Client: The target is a HEPN domain-containing protein: MIKIEIAEHINQYEYNEKVIEWCQSSEFPYYDWVIIITFYSALHKIDCCLHQIGLTDRDITSFRNEAKYGHQARNYEVMLNFKEIKQDYITLYTECRKLRYDQYKLNDISKEDLESFINIWYNKIKPFSLSKRSNSSKEIKRRRYKRKI

The starting minibinder is: MSLEEQREEAKRQAREIVKDSLTEEEIQLVLGVIDLQYDVLADPDSVYEKAGQLNFAQIILNNLQAYMARVRARRNQ

Predicted structure:
Amino acid sequence: MIKIEIAEHINQYEYNEKVIEWCQSSEFPYYDWVIIITFYSALHKIDCCLHQIGLTDRDITSFRNEAKYGHQARNYEVMLNFKEIKQDYITLYTECRKLRYDQYKLNDISKEDLESFINIWYNKIKPFSLSKRSNSSKEIKRRRYKRKI
Amino acid sequence: MSLEEQREEAKRQAREIVKDSLTEEEIQLVLGVIDLQYDVLADPDSVYEKAGQLNFAQIILNNLQAYMARVRARRNQ
Repeated sequence: MIKIEIAEHINQYEYNEKVIEWCQSSEFPYYDWVIIITFYSALHKIDCCLHQIGLTDRDITSFRNEAKYGHQARNYEVMLNFKEIKQDYITLYTECRKLRYDQYKLNDISKEDLESFINIWYNKIKPFSLSKRSNSSKEIKRRRYKRKI
Repeated sequence: MSLEEQREEAKRQAREIVKDSLTEEEIQLVLGVIDLQYDVLADPDSVYEKAGQLNFAQIILNNLQAYMARVRARRNQ
């Protein structure tokens, strides 16, 4: 069943990337929407990787013992398990979150802001893969056991 | 009206807005933008604290209308 969830995440981030490419090539002017779409592409890539090391959707979105939920729970797992890209992912999350809570008018986000978001942070996550899954799975299982106690 | 019913109606109206200006491939990508925005609303991790989520379809369609007006104006110059 993890394979089914992984395939769904793969399908989704590939779809998001096609939409992002169209938005850039067509000069679609709602750059805040494109940034949000881009963040969720990274999120699906990350969830695929977290599933590969044995975490379920519930494990990714909930910490029973620490009262962390949703994005905070996922951010914690990324910080623990994916040190190579953790800073880039957290920055994507933080910048995307600012847009979701910002009460300013649309169009404060420039084309250059979108290009920086993609080129500086997203493009480091896009090629990320787990070539050493077996070692990561052992380490994750030990940490989860300690947390549940 | 369920969130999935809202999504499908928004996609139907969006197609009507763009069908005379965009290719079928481009139309499918516009519908993709709408799908991805509705996926944000359906995400249990998503945080929208105001009734703005209740007006989401109208916001999307208004923005698309404005965008298409600019596209058409540029083509007529």

Consultant: Every structure here is computed, as is every verdict on whether a mutation strengthens, weakens or preserves binding; none is measured.

Client: The first step changes binder glutamine 37 to leucine, tyrosine 67 to methionine and arginine 70 to asparagine. What happens?

Consultant: It ranks lower, with no reliable placement on the target. Binder Gln37 lay against target Trp33, while Arg70 only grazed the surface. Binder Tyr67 covered target Phe28, Pro29 and Tyr30 and hydrogen-bonded to the Ser26 backbone. Losing that ring may matter, but the mutations cannot be separated.

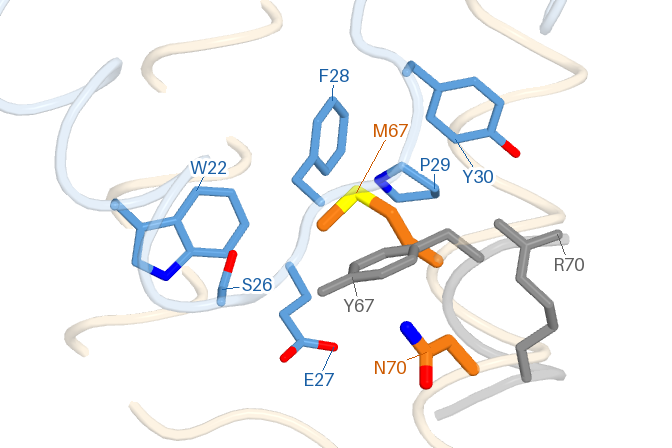
Tyrosine 67 to methionine and arginine 70 to asparagine on the earlier pose near target Phe28, Pro29 and Tyr30, with old side chains gray, new ones orange and target residues blue. The close-ups each come from a single predicted structure, whose polar contacts are dashed; only those that persist from model to model count as bonds in the text.

Client: What about valine 40 to aspartate?

Consultant: The calculation disfavors it and finds no convincing pose. Binder Val40 rested on target Tyr40, where a charged group probably pays too much to shed its water.

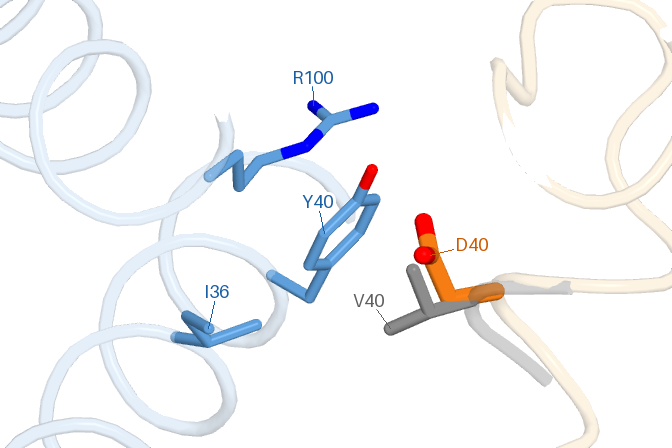
Valine 40 to aspartate on the earlier pose, near target Ile36, Tyr40 and Arg100.

Client: And valine 33 to leucine, serine 46 to proline and tyrosine 67 to tryptophan?

Consultant: This combination ranks higher and becomes the template. In a shifted pose, binder Leu33 keeps target Trp33 and Ile37 and also reaches Val19 and Phe28. Binder Trp67 spreads across target Trp22, Phe28 and Pro29, with its backbone-directed hydrogen bond now going to Glu27 instead of Ser26. Position 46 stays peripheral. Fuller hydrophobic coverage could explain the gain, though no single mutation can take credit.

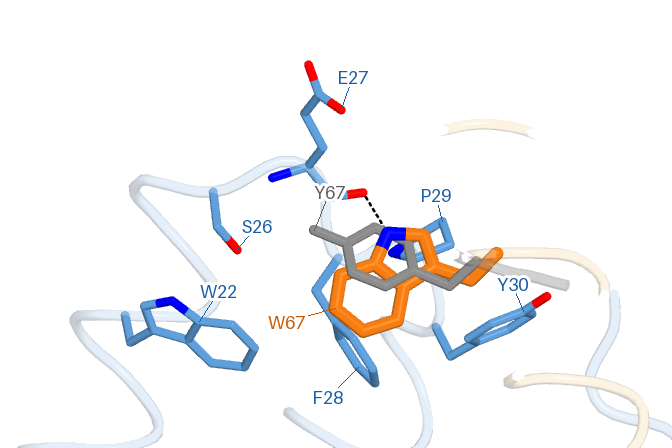
Tyrosine 67 to tryptophan beside target Trp22, Glu27, Phe28 and Pro29.

Client: How do valine 40 to tryptophan, aspartate 43 to glutamine and asparagine 63 to valine fare?

Consultant: They rank far worse, leaving the binding mode uncertain. Binder Val40 sat among target Ile36, Tyr40 and Arg100, perhaps too tightly for tryptophan. Binder Asp43 hydrogen-bonded to target Tyr40 and His71, and binder Asn63 had a backbone hydrogen bond with target Tyr30. Any of these mutations could be responsible.

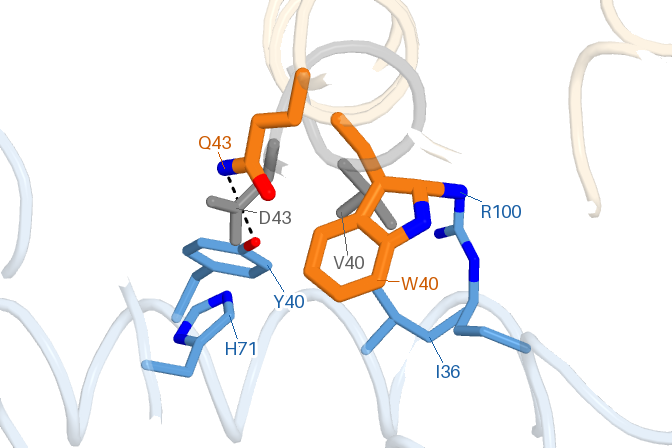
Valine 40 to tryptophan and aspartate 43 to glutamine near target Ile36, Tyr40, His71 and Arg100.

Client: Glutamate 26 to phenylalanine?

Consultant: That is predicted to destabilize the complex severely, and no dependable pose emerges. Binder Glu26 leaned on target Trp22. Aromatic rings can stack, but this site seems to prefer a polar side chain.

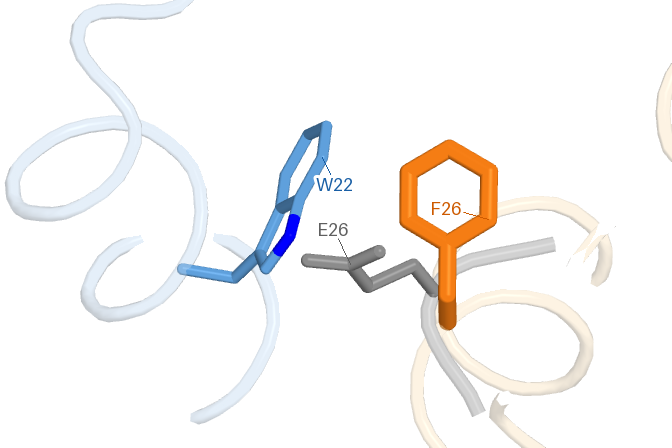
Glutamate 26 to phenylalanine beside target Trp22.

Client: What does aspartate 45 to alanine do?

Consultant: It ranks lower. In its loop, binder Asp45 only brushed target Tyr93, Arg97 and Arg100, and alanine brushes just Arg100. Elsewhere, binder Tyr48 leaves target Tyr101 and binder Leu64 leaves target Trp33. Such faint local contacts explain little, though a negative charge near those arginines may help.

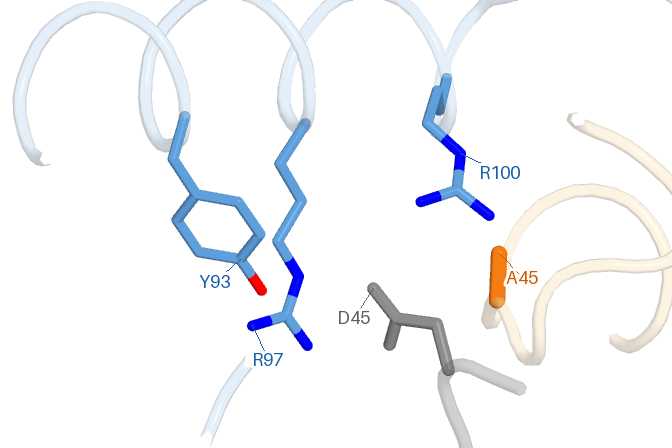
Aspartate 45 to alanine near target Tyr93, Arg97 and Arg100.

Client: And leucine 29 to tyrosine?

Consultant: The calculation favors it, so Tyr29 joins the template. Binder Leu29 touched target Lys18, Val19 and Trp22; tyrosine keeps only Val19 and Trp22. Binder Trp67 also loses target Trp22, and binder Arg74 its salt bridge with target Glu27. A ring may suit this surface, but the contacts don't account for the improvement.

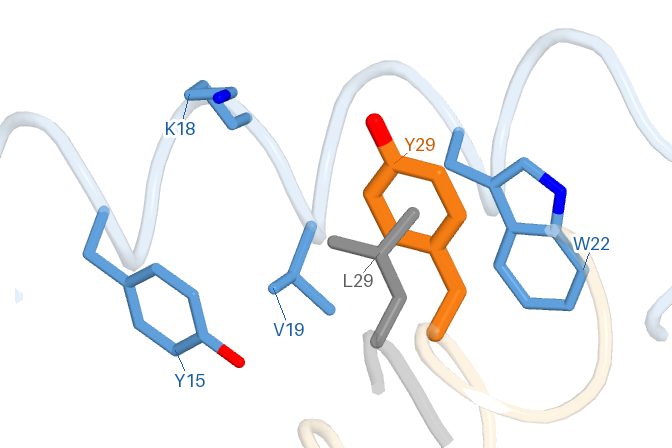
Leucine 29 to tyrosine among target Tyr15, Lys18, Val19 and Trp22.

Client: What comes of leucine 64 to phenylalanine?

Consultant: It ranks much lower. Either side chain meets target Trp33, but the pose changes, moving binder Leu36 from target Tyr15, Asn16 and Val19 toward Ile36 and Tyr40. The rigid ring may be too bulky here.

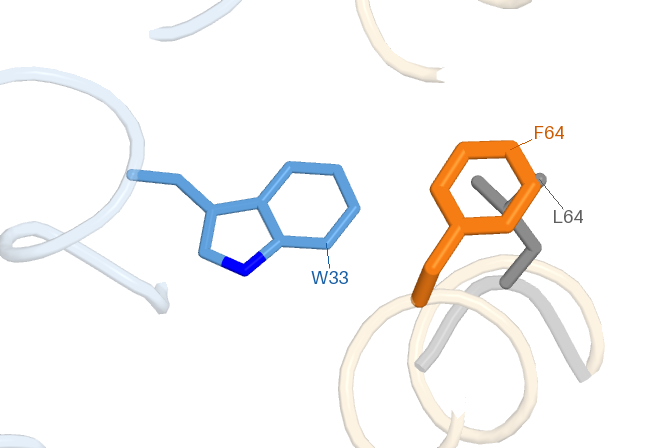
Leucine 64 to phenylalanine beside target Trp33, with the old binder laid onto the new pose.

Client: Arginine 74 to serine?

Consultant: The ranking is essentially unchanged, and the template stays. Binder Arg74 only skimmed target Glu27, and serine makes no lasting contact, so there was apparently little to lose.

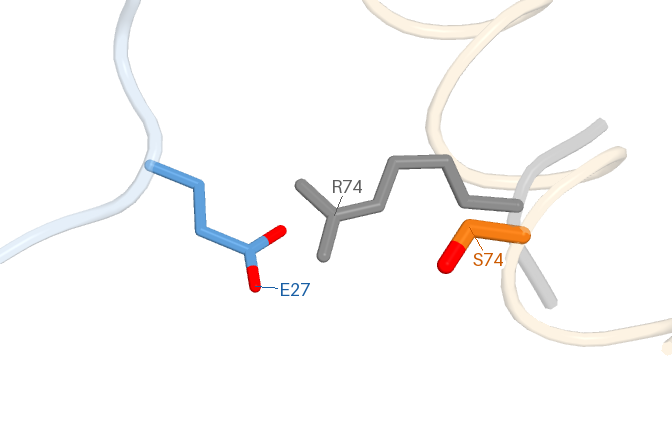
Arginine 74 to serine near target Glu27.

Client: How about alanine 51 to glycine?

Consultant: This is predicted to stabilize the complex and is carried forward. Binder Ala51, in the third helix, had no consistent contact, whereas glycine forms a backbone hydrogen bond with target Gln103. The pose adjusts: binder Glu26 gains a hydrogen bond to target Trp22, Tyr29 reaches target Tyr15, and Ile34 meets target Trp33, although binder Leu33 leaves target Phe28. Glycine usually costs helix stability, but removing the methyl group may permit a better approach.

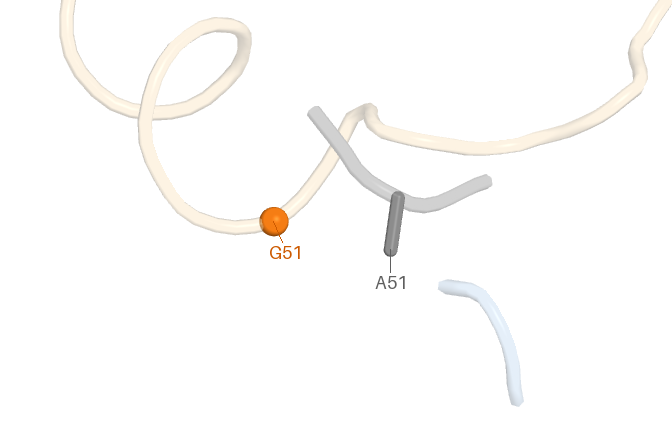
Alanine 51 to glycine, with the old binder laid onto the new pose and no target residue close enough to draw.

Client: And valine 40 to isoleucine?

Consultant: It ranks about level, so valine remains. Both touch target Arg97 and Arg100 and share a backbone hydrogen bond with target Tyr40. Isoleucine adds target Cys96 but loses the Tyr40 packing and a backbone bond with Tyr101, apparently an even trade between similar branched side chains.

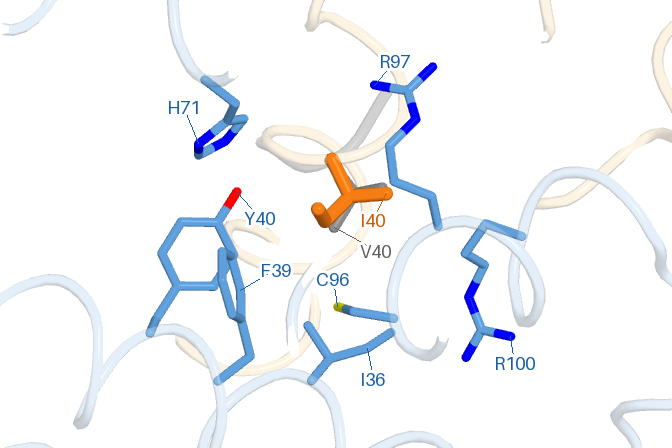
Valine 40 to isoleucine near target Tyr40, Cys96, Arg97 and Arg100.

Client: What about glutamate 26 to leucine?

Consultant: It is strongly disfavored by the calculation. Leucine still touches target Trp22 but cannot make glutamate's hydrogen bond, and binder Gln37 loses its own bond to target Arg100. Phenylalanine also fared badly, before the Trp22 bond appeared, so polarity or charge may matter beyond that bond.

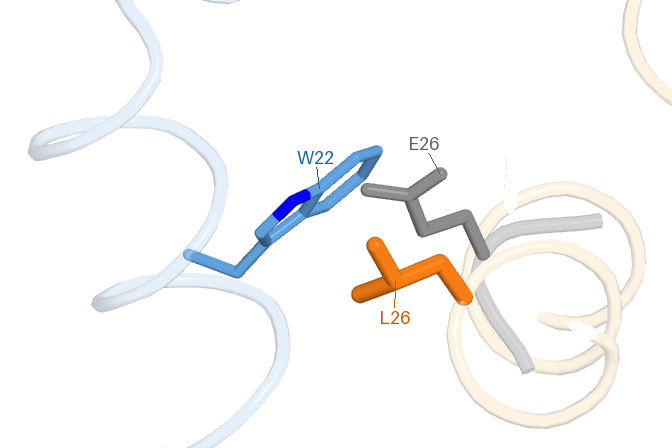
Glutamate 26 to leucine beside target Trp22.

Client: Suppose we change isoleucine 34 to valine, aspartate 39 to leucine and aspartate 45 to lysine?

Consultant: That step ranks worse. Binder positions 34 and 39 still meet target Trp33 and Tyr40, respectively. Binder Asp45, however, had a salt bridge with target Arg97 and touched Tyr101; lysine loses both and puts like charges together. That is a plausible cause, though it is not isolated.

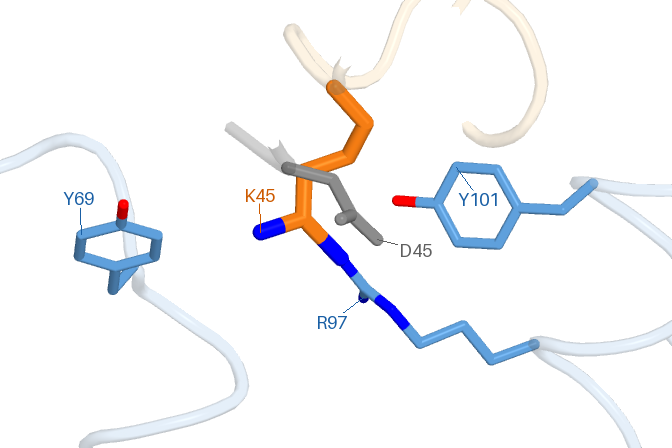
Aspartate 45 to lysine near target Tyr69, Arg97 and Tyr101.

Client: And asparagine 63 to valine by itself?

Consultant: The predicted destabilization is large. Valine still lies against target Tyr30 and Trp33, but binder Asn63's hydrogen bonds with both vanish and the binder repositions. This aromatic patch seems to need a polar partner as well as coverage.

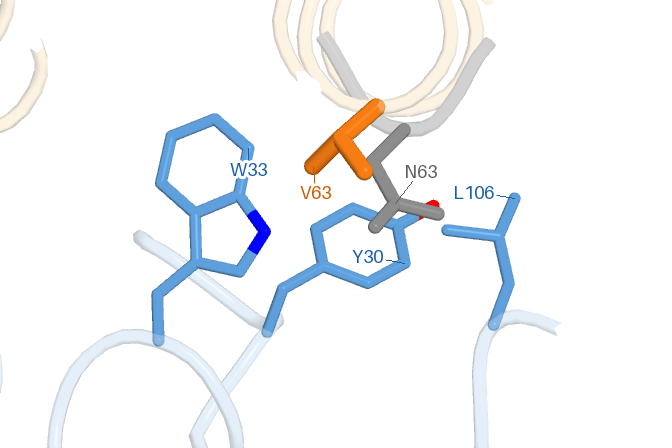
Asparagine 63 to valine near target Tyr30, Trp33 and Leu106.

Client: What of leucine 41 to valine, proline 44 to alanine and leucine 64 to phenylalanine?

Consultant: Together they rank far lower, without a trustworthy pose. Binder Leu41 lay against target Arg100 and Tyr101, Pro44 was marginal, and Leu64 met target Trp33. Phenylalanine 64 was already costly alone, so this says little about the other mutations.

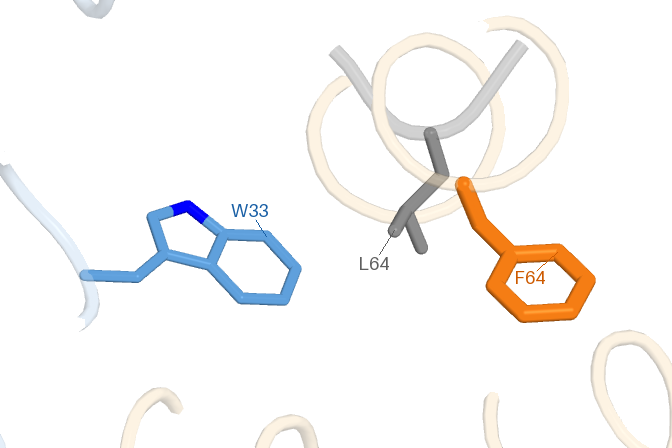
Leucine 64 to phenylalanine beside target Trp33.

Client: Leucine 33 to isoleucine?

Consultant: The calculation disfavors it. Isoleucine retains target Val19, Trp33 and Ile37 and adds Trp22 and Phe28. Yet the pose moves, costing binder Glu26 its hydrogen bond, Val30 its contact with target Trp22, and Tyr29 its contact with target Tyr15. Branching nearer the backbone may seat the helix less well.

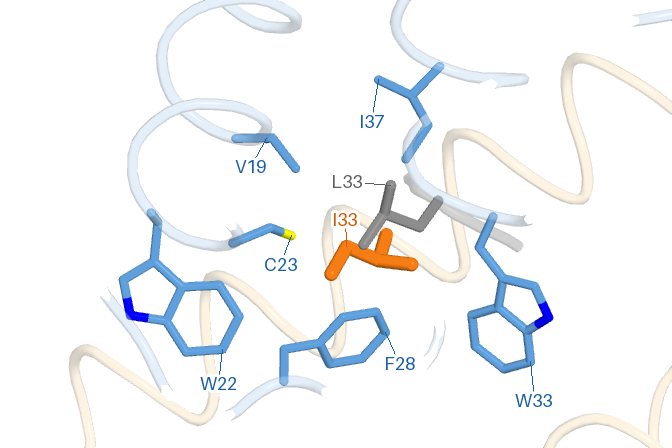
Leucine 33 to isoleucine among target Val19, Trp22, Phe28, Trp33 and Ile37.

Client: And leucine 33 to alanine, glutamine 37 to alanine and aspartate 43 to alanine?

Consultant: They rank much worse, and the binder has no clear placement. Binder Leu33 covered target Val19, Trp33 and Ile37; Gln37 touched target Trp33 and Ile36 and hydrogen-bonded to Arg100; Asp43 met target His71. Trimming them probably removes too much interface, though their individual shares are unknown.

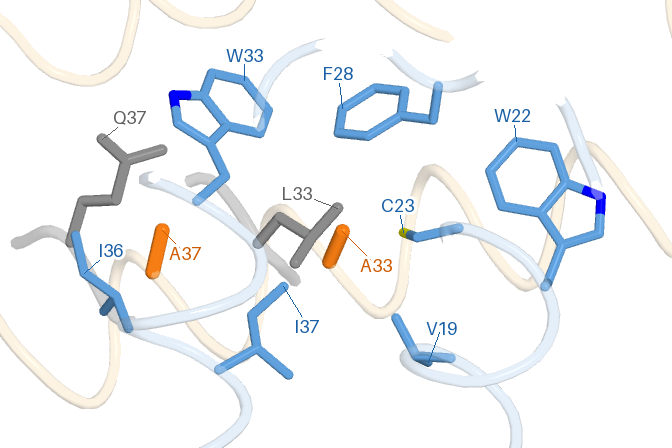
Leucine 33 to alanine and glutamine 37 to alanine near target Val19, Trp33, Ile36 and Ile37.

Client: Which design comes out best overall?

Consultant: The template carrying Tyr29, Leu33, Pro46, Gly51 and Trp67 ranks far higher than the start, with a confidently predicted interface. Its sequence is: MSLEEQREEAKRQAREIVKDSLTEEEIQYVLGLIDLQYDVLADPDPVYEKGGQLNFAQIILNNLQAWMARVRARRNQ

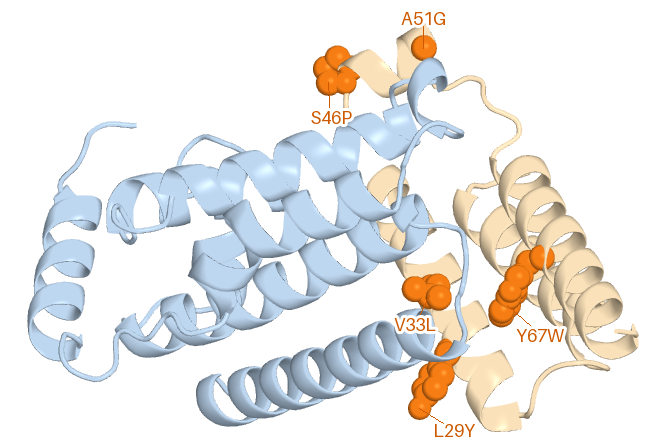
The final complex, with the target pale blue, the binder pale orange and side chains differing from the start as orange spheres.

Client: So what does this target want from a binder?

Consultant: The predictions favor well-fitted hydrophobic side chains, mainly from the binder's second and fourth helices. Binder Tyr29 covers target Tyr15, Val19 and Trp22, while binder Leu33 and Leu64 meet target Trp33. Binder position 40 takes valine or isoleucine beside target Arg97 and Arg100. Binder Trp67 spans target Trp22, Phe28, Pro29 and Tyr30, though it was never assessed alone.

They also favor specific polar partners: binder Glu26 for target Trp22, Asn63 for target Tyr30 and Trp33, and Asp45 for target Arg97. Glycine at binder position 51 allows a backbone bond with target Gln103, while position 74 tolerates serine.

On the binder, they argue against hydrophobic replacements at 26 and 63, removing the charge at 45, aspartate at 40, isoleucine at 33 and phenylalanine at 64. In these models, shape and polar pairing appear to matter more than simply touching more of the target.